Supplementary Note: Mutations at the interface of a computed minibinder for a DUF2750 domain-containing protein

A cysteine sits next to a histidine on a helix at the centre of this site, a small, mostly nonpolar side chain beside a polar aromatic one. Around them lie greasy strand residues, a pair of adjacent histidines, a C-terminal helix rich in aromatics, and a flexible N-terminal stretch. The target is a DUF2750 domain-containing protein from Alteromonadaceae, and the binder is a helical minibinder of 88 residues. All structures and all verdicts below come from computation; nothing here has been measured at the bench.

Target sequence: MATAIPTDVETLIENIRIEQFWWDGVQIKIPFHCVYACIPNPVADEWKLINGVKVPLIRVDKYLIPLWDPFHQNMSEMPKLAVVISHHKGNQFGLFAYPADHIDEHIMLSYDEWFETQSSFQ
Starting binder sequence: NFLSRSSIIINLLIAIFKEVIQKLMGDNKEVIELYRELEEFIERKGSSPEEIYEFIKKSLEKVFKEKNIDEESAEKVIKKLKKLKDFQ

The predicted pose of the binder on its target:
Amino acid sequence: MATAIPTDVETLIENIRIEQFWWDGVQIKIPFHCVYACIPNPVADEWKLINGVKVPLIRVDKYLIPLWDPFHQNMSEMPKLAVVISHHKGNQFGLFAYPADHIDEHIMLSYDEWFETQSSFQ
Amino acid sequence: NFLSRSSIIINLLIAIFKEVIQKLMGDNKEVIELYRELEEFIERKGSSPEEIYEFIKKSLEKVFKEKNIDEESAEKVIKKLKKLKDFQ
């Protein structure tokens, strides 16, 4: 007797949970599965000049990662939140963070809806 | 801009794989070994959505057969993963 795929799996493959957060009056949307952590009141371990931009580095677990202004502006002071994002760069796992003022409720989008809207971050 | 389209797709492929495996097999040492095999594959060979998809597809097909999952349901999952990797 054949067994059906659990409903939870069907939901996961049909829709993407999208985390939403605000920085400097702009809403930023990231798939939930890319969010590694949200850190309140992040503290810079050090600062580096990367491509002409002053970037704070914060410690997350064993990683020292950049907290990046998505608009490539100097970070004059630390934000209230750091949204830590995971990614694969080639064959290596990596982390970085975006600043945020606050986080809204998530939304659910289809894959088509998401990939039509994400070009603004590339 | 560190978060690429292919990185998002790879994260989603891995997440779906792990969720499906967890729902079908639970938590045991066979599942831990599957996750280790995926991690080793990514580190050595597969860093593109296509390569990750092919590995995941082969792994899931073995599990679907082992757990006697109906063909229609199994095909739905594989088709969605295929569509996902094609968004790159």

The cysteine is target Cys34 and its neighbour is target His33. In the starting design, the binder's first helix crosses them with Ile8, Asn11, Leu12 and Ala15. The binder's Lys23 forms a salt bridge with target Asp8, and its last helix covers target Ile5, Ile13 and Tyr111. Each mutant below is compared with the parent sequence, meaning the best design so far.

The first mutant combines I10L, in the binder's first helix, with I69L, in the loop before its last helix. Ile10 rests against target His88, and Ile69 against target Thr3 and Ile5. The pair is predicted to be harmless but no improvement, so the parent sequence stands. Leu10 only grazes His88, while Leu69 keeps Ile5 and loses Thr3. Swapping one greasy side chain for another of equal size probably changes little.

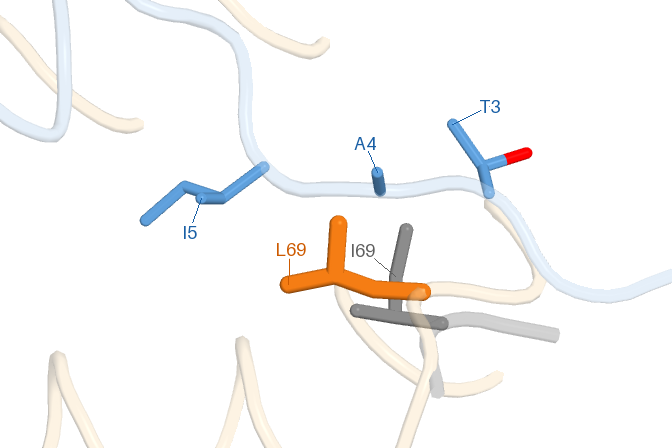
Close-up of I69L with target residues Thr3, Ala4 and Ile5; the old side chain is gray, the new one orange and the target blue. Dashes in these pictures mark polar contacts in a single prediction; a bond that most other predictions lack is treated as absent in the text.

The next mutant carries E43H, in the second helix, and N68H, in the same loop as Ile69. The backbone of Glu43 hydrogen-bonds to target Asn91; the side chain of Asn68 bonds to the backbone of target Met1, and its backbone pairs with that of Thr3. The prediction is neutral, and neither mutation is kept. His43 has little contact with Asn91, and His68 keeps only the backbone pairing with Thr3. That surviving pairing may explain why so little changes.

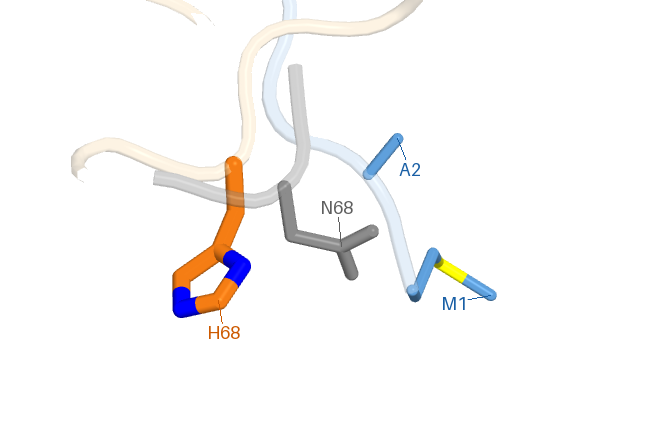
Close-up of N68H with target residues Met1 and Ala2.

R5S and K83L come together next. Arg5, early in the first helix, lies against target Phe115 and bonds through its side chain to that residue's backbone; Lys83, in the last helix, forms a salt bridge with target Asp112. Losing both is predicted to be harmless, and the parent sequence is unchanged. Neither Ser5 nor Leu83 holds a steady contact. These polar links perhaps repay little more than the cost of shedding water.

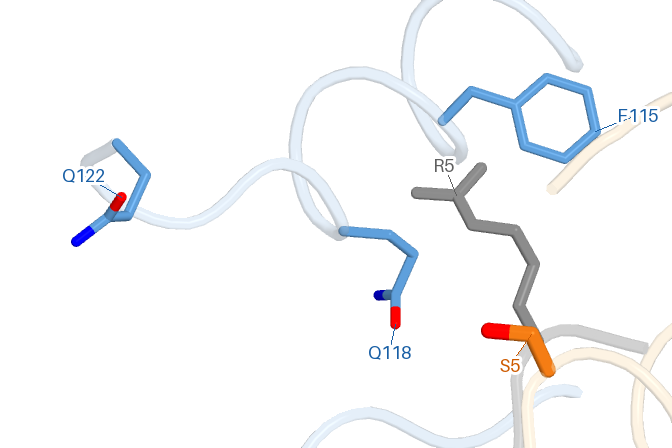
Close-up of R5S with target residues Phe115, Gln118 and Gln122.

Another mutant joins S7N and I16F, both in the first helix. Ser7 touches target His87 and bonds through its side chain to the backbone of His88, while Ile16 rests on target Tyr111. Together they are predicted to be severely harmful, and both are dropped. The model gives no reliable placement, so contacts cannot explain the loss. Both new side chains are larger, and crowding is a plausible cause, but the two are not separated.

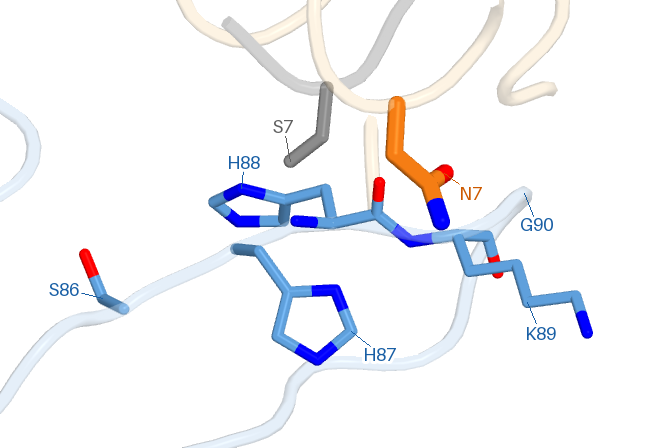
Close-up of S7N with target residues Ser86, His87, His88, Lys89 and Gly90.

R5N is paired with I69Y. The parent's Arg5 still bonds to the Phe115 backbone, and Ile69 still covers target Thr3 and Ile5. No real change is predicted, and the parent sequence stays. Asn5 hardly meets Phe115, whereas Tyr69 reaches Thr3, Ala4 and Ile5. The ring's wider contact may be offset by losses elsewhere, where Leu3 leaves target Phe96 and Val77 leaves Ile5.

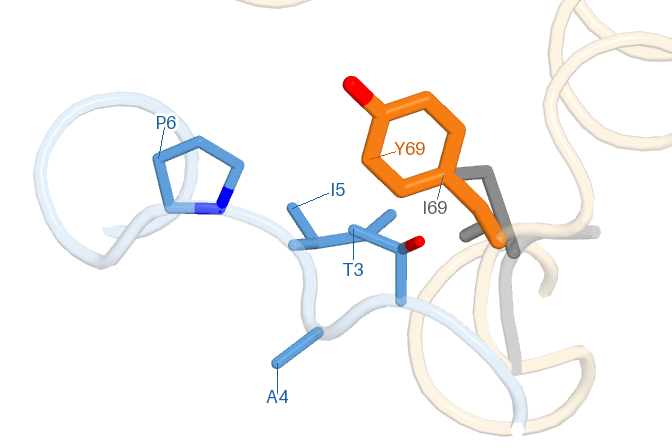
Close-up of I69Y with target residues Thr3, Ala4, Ile5 and Pro6.

The following mutant has I16V, K80Y and F87E. Ile16 contacts target Tyr111; Lys80, in the last helix, lies on Ile13 and pairs its charge with target Glu14; Phe87, at the C-terminal end, covers Tyr111, Asp112 and Phe115. This combination is predicted to be harmful, and the parent sequence is retained. No dependable pose is available. One possible reason is charge: Glu87 would bring a negative group towards Asp112, although any of the three could be at fault.

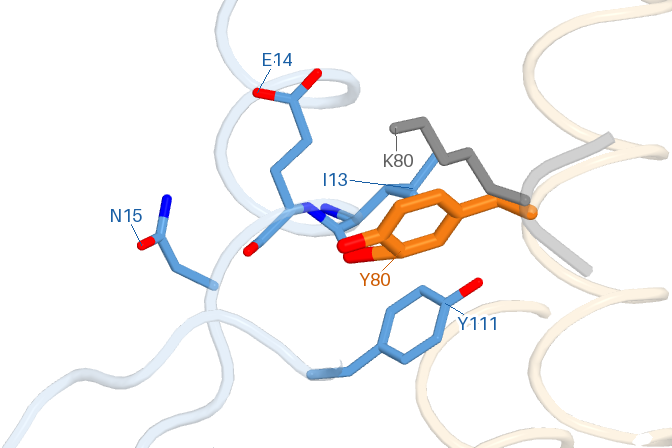
Close-up of K80Y with target residues Ile13, Glu14, Asn15 and Tyr111.

E43R and S73G are tested as a pair. Glu43 uses its backbone to bond to target Asn91, and Ser73, in the last helix, sits against Ile5. The mutant is predicted to be helpful, and both mutations are carried forward. Arg43 keeps the same backbone bond, and Gly73 only brushes Ile5. The contacts do not explain the gain.

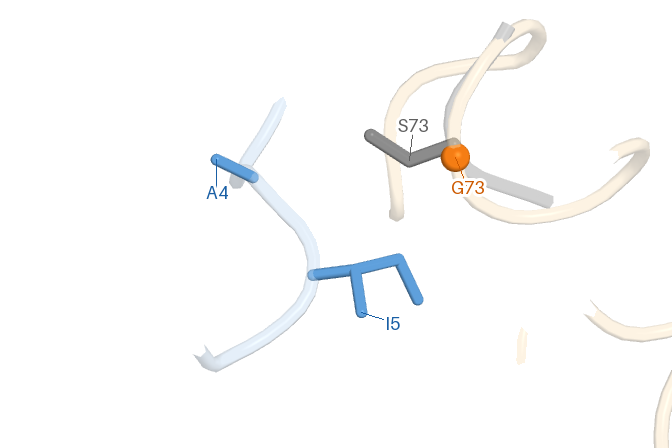
Close-up of S73G with target residues Ala4 and Ile5.

On this new parent sequence, F64L and V77W are introduced. Phe64, in the third helix, makes slight contact with target Ile5, and Val77, in the last helix, lightly meets Ile5, Val9 and Ile13. The model sees the mutant as harmless, without benefit, and the parent sequence stays. Leu64 is no closer. Trp77 covers Ile5, Val9, Glu10 and Ile13 and bonds through its side chain to the backbone of Val9. The bulky ring gains surface, but perhaps at the cost of neighbours, since Ile16 loses Tyr111.

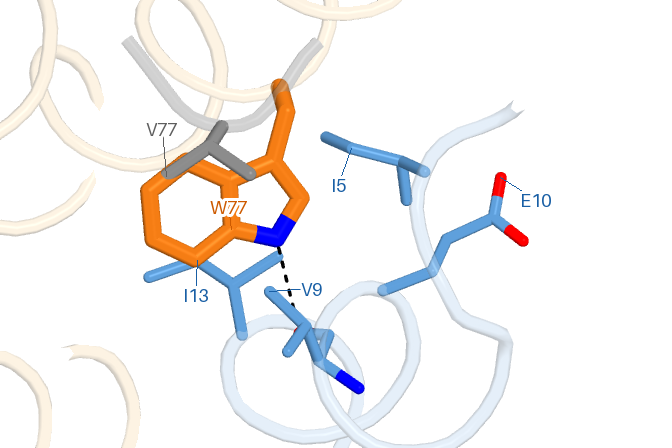
Close-up of V77W with target residues Ile5, Val9, Glu10 and Ile13.

I14A, in the first helix, is combined with G73F. Ile14 has slight contact with target His88, and Gly73 has about as little with Ile5. Together they are predicted to be harmful and are not kept. Ala14 touches nothing steadily, while Phe73 does rest on Ile5. Meanwhile Lys23 no longer lies against Asp8, Leu24 leaves Pro6, and Asn68 loses its bond to the Met1 backbone. The bulk of Phe73 may push these neighbours away, though I14A could contribute.

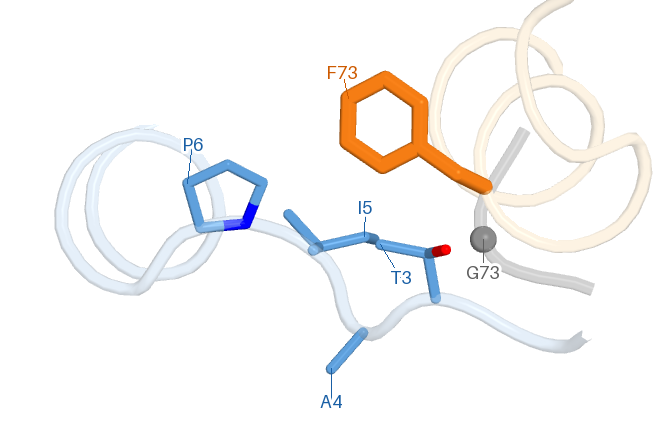
Close-up of G73F with target residues Thr3, Ala4, Ile5 and Pro6.

R5L and F87A both trim the region facing the target's C-terminal helix. Arg5 rests on Phe115; Phe87 covers Tyr111, Asp112 and Phe115. The predicted effect is neutral, and the parent sequence remains. Leu5 shifts to target Gln118, and Ala87 retains only Phe115. This edge seems to tolerate smaller side chains.

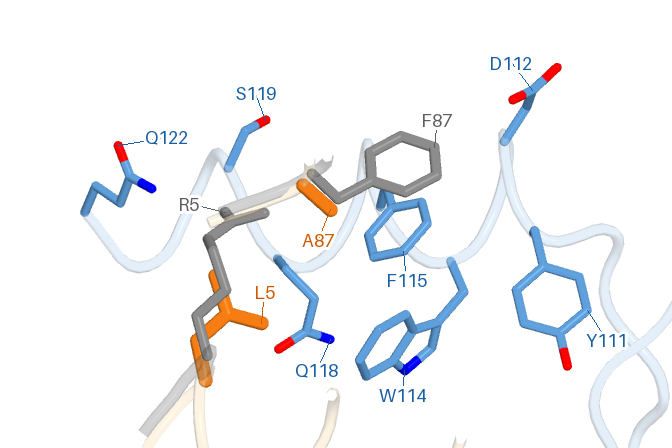
Close-up of R5L and F87A with target residues Tyr111, Asp112, Trp114, Phe115, Gln118, Ser119 and Gln122.

In the next mutant, F2H alters the N-terminal loop and K80R the last helix. Phe2 contacts target Pro70, Phe96 and Tyr98, and Lys80 lies along Ile13 and Tyr111. The two are predicted to be helpful and join the parent sequence. His2 now meets Trp68 and Phe96. Arg80 keeps both neighbours and adds a side-chain bond to the backbone of Ile13. That extra polar link is a likely contributor, but the shares of the two mutations are unknown.

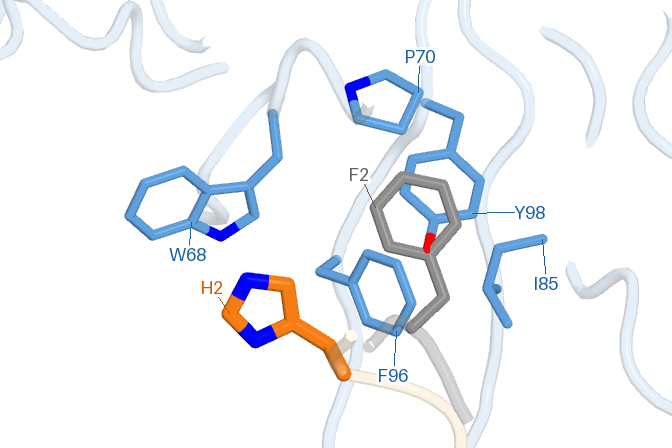
Close-up of F2H with target residues Trp68, Pro70, Ile85, Phe96 and Tyr98.

I8M and A15G then change the face of the first helix over the cysteine. Ile8 touches target Cys34 and Phe115, and Ala15 touches His33. A benefit is predicted, and both are carried forward. Met8 reaches Pro31, Cys34 and Trp114, while Gly15 nearly loses His33. Elsewhere, Asn11 gains a bond to Ser86 and Glu19 one to His33. Methionine's long, flexible chain may suit this uneven greasy surface.

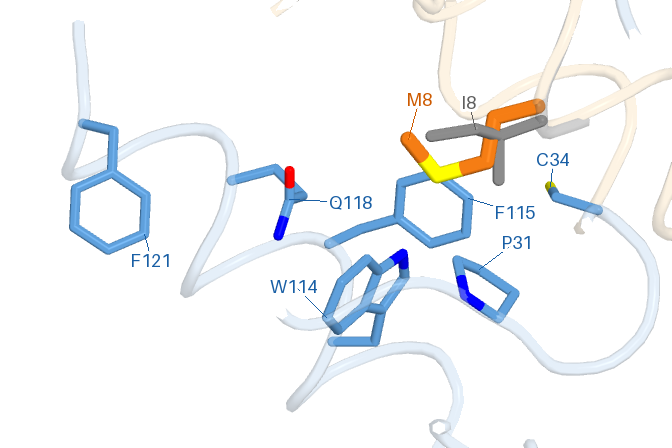
Close-up of I8M with target residues Pro31, Cys34, Trp114, Phe115, Gln118 and Phe121.

N11I, G15A and I69M are combined next. Asn11 lies on Cys34 and bonds through its side chain to both the backbone and the side chain of target Ser86; Gly15 grazes His33; Ile69 contacts Thr3. The mutant is predicted to be harmful, and the parent sequence stands. Ile11 covers His33, Cys34, Ser86 and His87, Ala15 rests on His33, and Met69 reaches Thr3 and Ile5. Despite this added contact, Ile11 cannot replace the lost hydrogen bonds, which is a plausible reason.

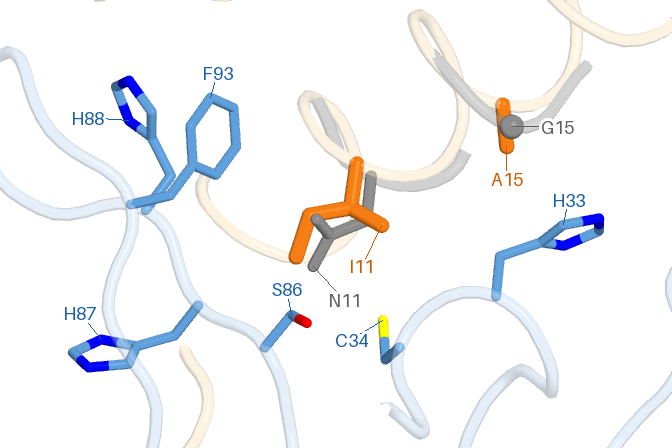
Close-up of N11I and G15A with target residues His33, Cys34, Ser86, His87, His88 and Phe93.

L3I sits in the N-terminal loop and L12I in the first helix. Leu3 contacts target Ile30, Cys34, Ile85 and His87; Leu12 contacts Ile16, His33 and Phe115. Little change is expected from the model, which rates the pair harmless, and neither is adopted. Ile3 keeps Cys34 and Ile85 and meets Phe96, while Ile12 touches Ile16, Pro31, Tyr111 and Phe115. The similar size and greasiness of the side chains fit this result.

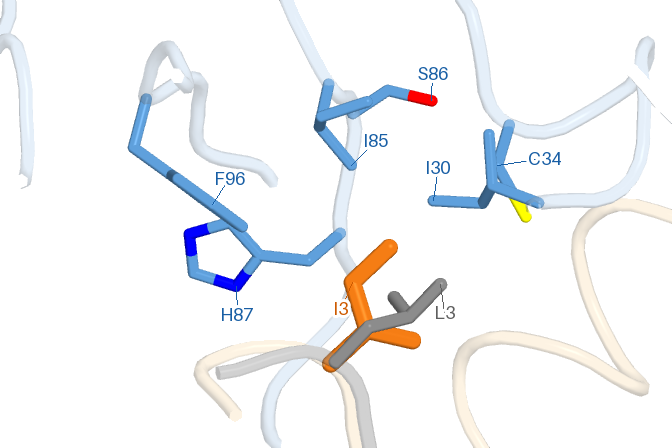
Close-up of L3I with target residues Ile30, Cys34, Ile85, Ser86, His87 and Phe96.

H2L and N11Y follow. His2 lies on Trp68 and Phe96 and bonds to target Tyr98 through both backbone and side chain; Asn11 holds Cys34 and Ser86 as before. The prediction is harmful, and the parent sequence is kept. Leu2 retains only Phe96. Tyr11 spreads over Ser86, His87, His88 and Phe93 and bonds to His88, but gives up Cys34 and the bonds to Ser86. Lost polar contacts at both positions may matter, and the blame cannot be divided.

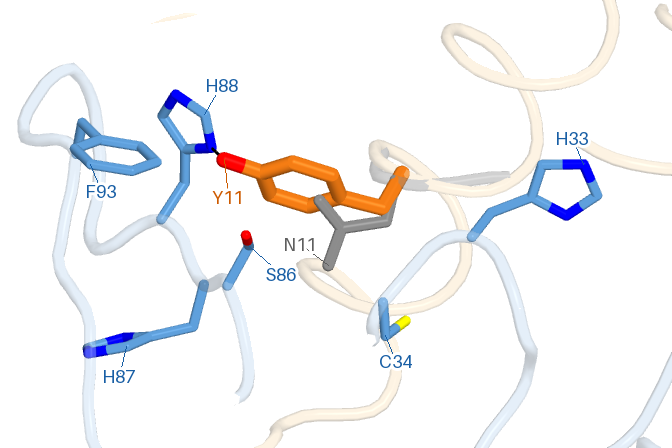
Close-up of N11Y with target residues His33, Cys34, Ser86, His87, His88 and Phe93.

L12H, E51R and L84I come as a trio. Leu12 rests on Ile16, His33 and Phe115; Glu51, in the third helix, has no steady contact; Leu84, in the last helix, lies on Tyr111 and Phe115. They are predicted to be helpful, and all are carried forward. His12 keeps Ile16 and both contacts and hydrogen-bonds target Tyr111, Arg51 remains free of the target, and Ile84 keeps Tyr111 alone. The new bond to Tyr111 is one possible source of the gain.

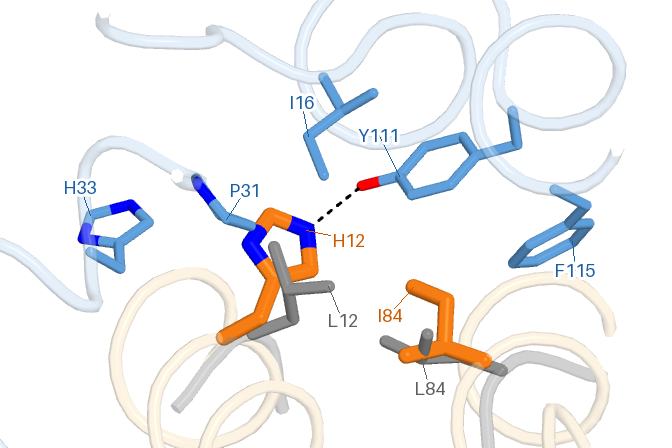
Close-up of L12H and L84I with target residues Ile16, Pro31, His33, Tyr111 and Phe115.

I16L, V20I and D70T are introduced together. In the first helix, Ile16 grazes Leu12, His33 and Tyr111 of the target, and Val20 rests on target Val9; in the loop, Asp70 pairs its backbone with that of Thr3. This mutant, too, is predicted to be helpful, and its mutations enter the parent sequence. Leu16 settles on target Leu12, Ile20 stays on Val9, and Thr70 keeps the backbone pairing while touching Ala2 and Thr3. Better greasy contact is a reasonable explanation, though no single mutation can be credited.

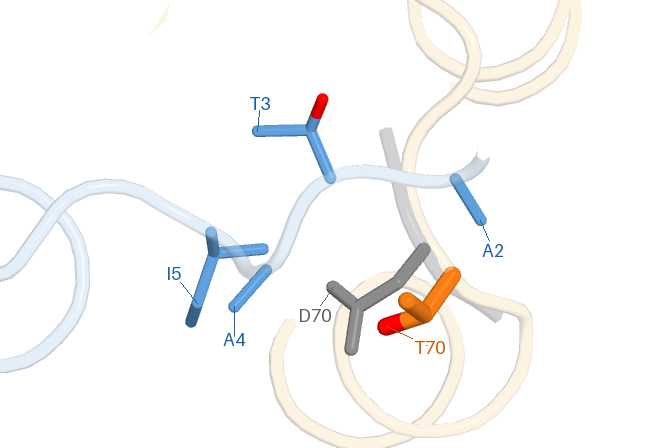
Close-up of D70T with target residues Ala2, Thr3, Ala4 and Ile5.

L3A, I20Q and K67E form another trio. Leu3 covers target Ile85 and Phe96, Ile20 lies on Val9, and Lys67, in the third helix, lightly meets Thr3. Together they are predicted to be severely harmful, and none is kept. No trustworthy pose shows the new contacts. Shrinking one greasy side chain and making another polar plausibly weakens the interface, but the three effects are not separated.

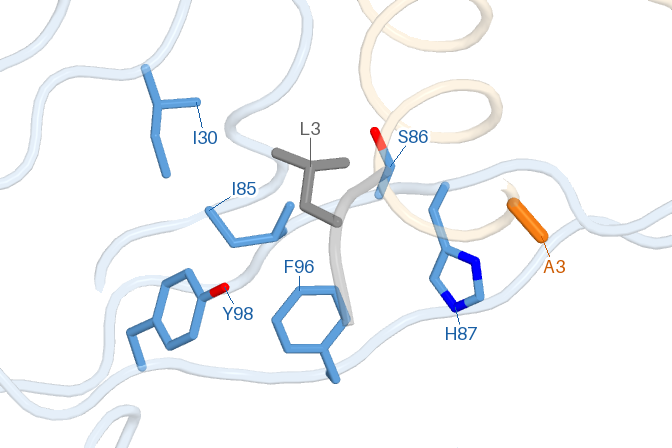
Close-up of L3A, laid onto the earlier design's pose, with target residues Ile30, Ile85, Ser86, His87, Phe96 and Tyr98.

The best design is therefore the parent sequence that includes I16L, V20I and D70T. It carries F2H, I8M, L12H, A15G, I16L, V20I, E43R, E51R, D70T, S73G, K80R and L84I, and is predicted to be far better than the starting design.

Final binder sequence: NHLSRSSMIINHLIGLFKEIIQKLMGDNKEVIELYRELEEFIRRKGSSPERIYEFIKKSLEKVFKEKNITEEGAEKVIKRLKKIKDFQ

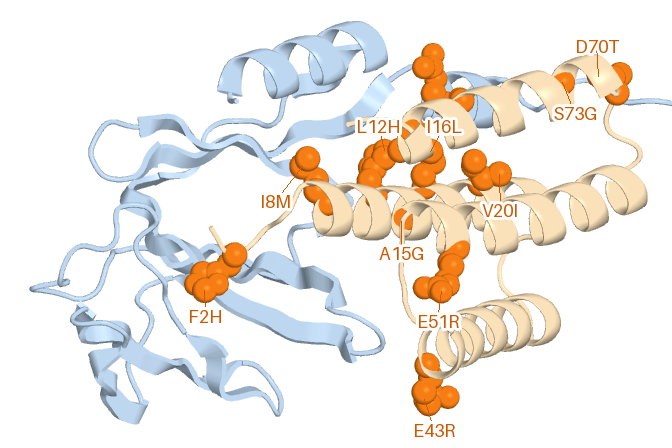
The whole final complex, with the target pale blue, the binder pale orange and the side chains that differ from the start as orange spheres.

What this target wants, as far as the predictions go, is a first helix that is greasy but not uniformly so. They favor methionine at binder position 8 over Pro31, Cys34 and Trp114, leucine at 16 and isoleucine at 20 against Leu12 and Val9, and a medium-sized greasy residue at 3 near Ile85 and Phe96. Polar side chains belong where partners wait: asparagine at 11 for Ser86, histidine at 12 for Tyr111, and lysine at 23 for Asp8. Both replacements of Asn11 appear in harmful mutants, though never alone. In the last helix, arginine at 80 suits the Ile13 backbone and Tyr111, and glycine at 73 is safer than phenylalanine. Positions 5 and 87 tolerate smaller side chains, but a negative charge at 87 is a risk. Best avoided are bulk at 7 or 16, and alanine at 3 or a polar side chain at 20; these warnings rest on combined mutations and remain tentative.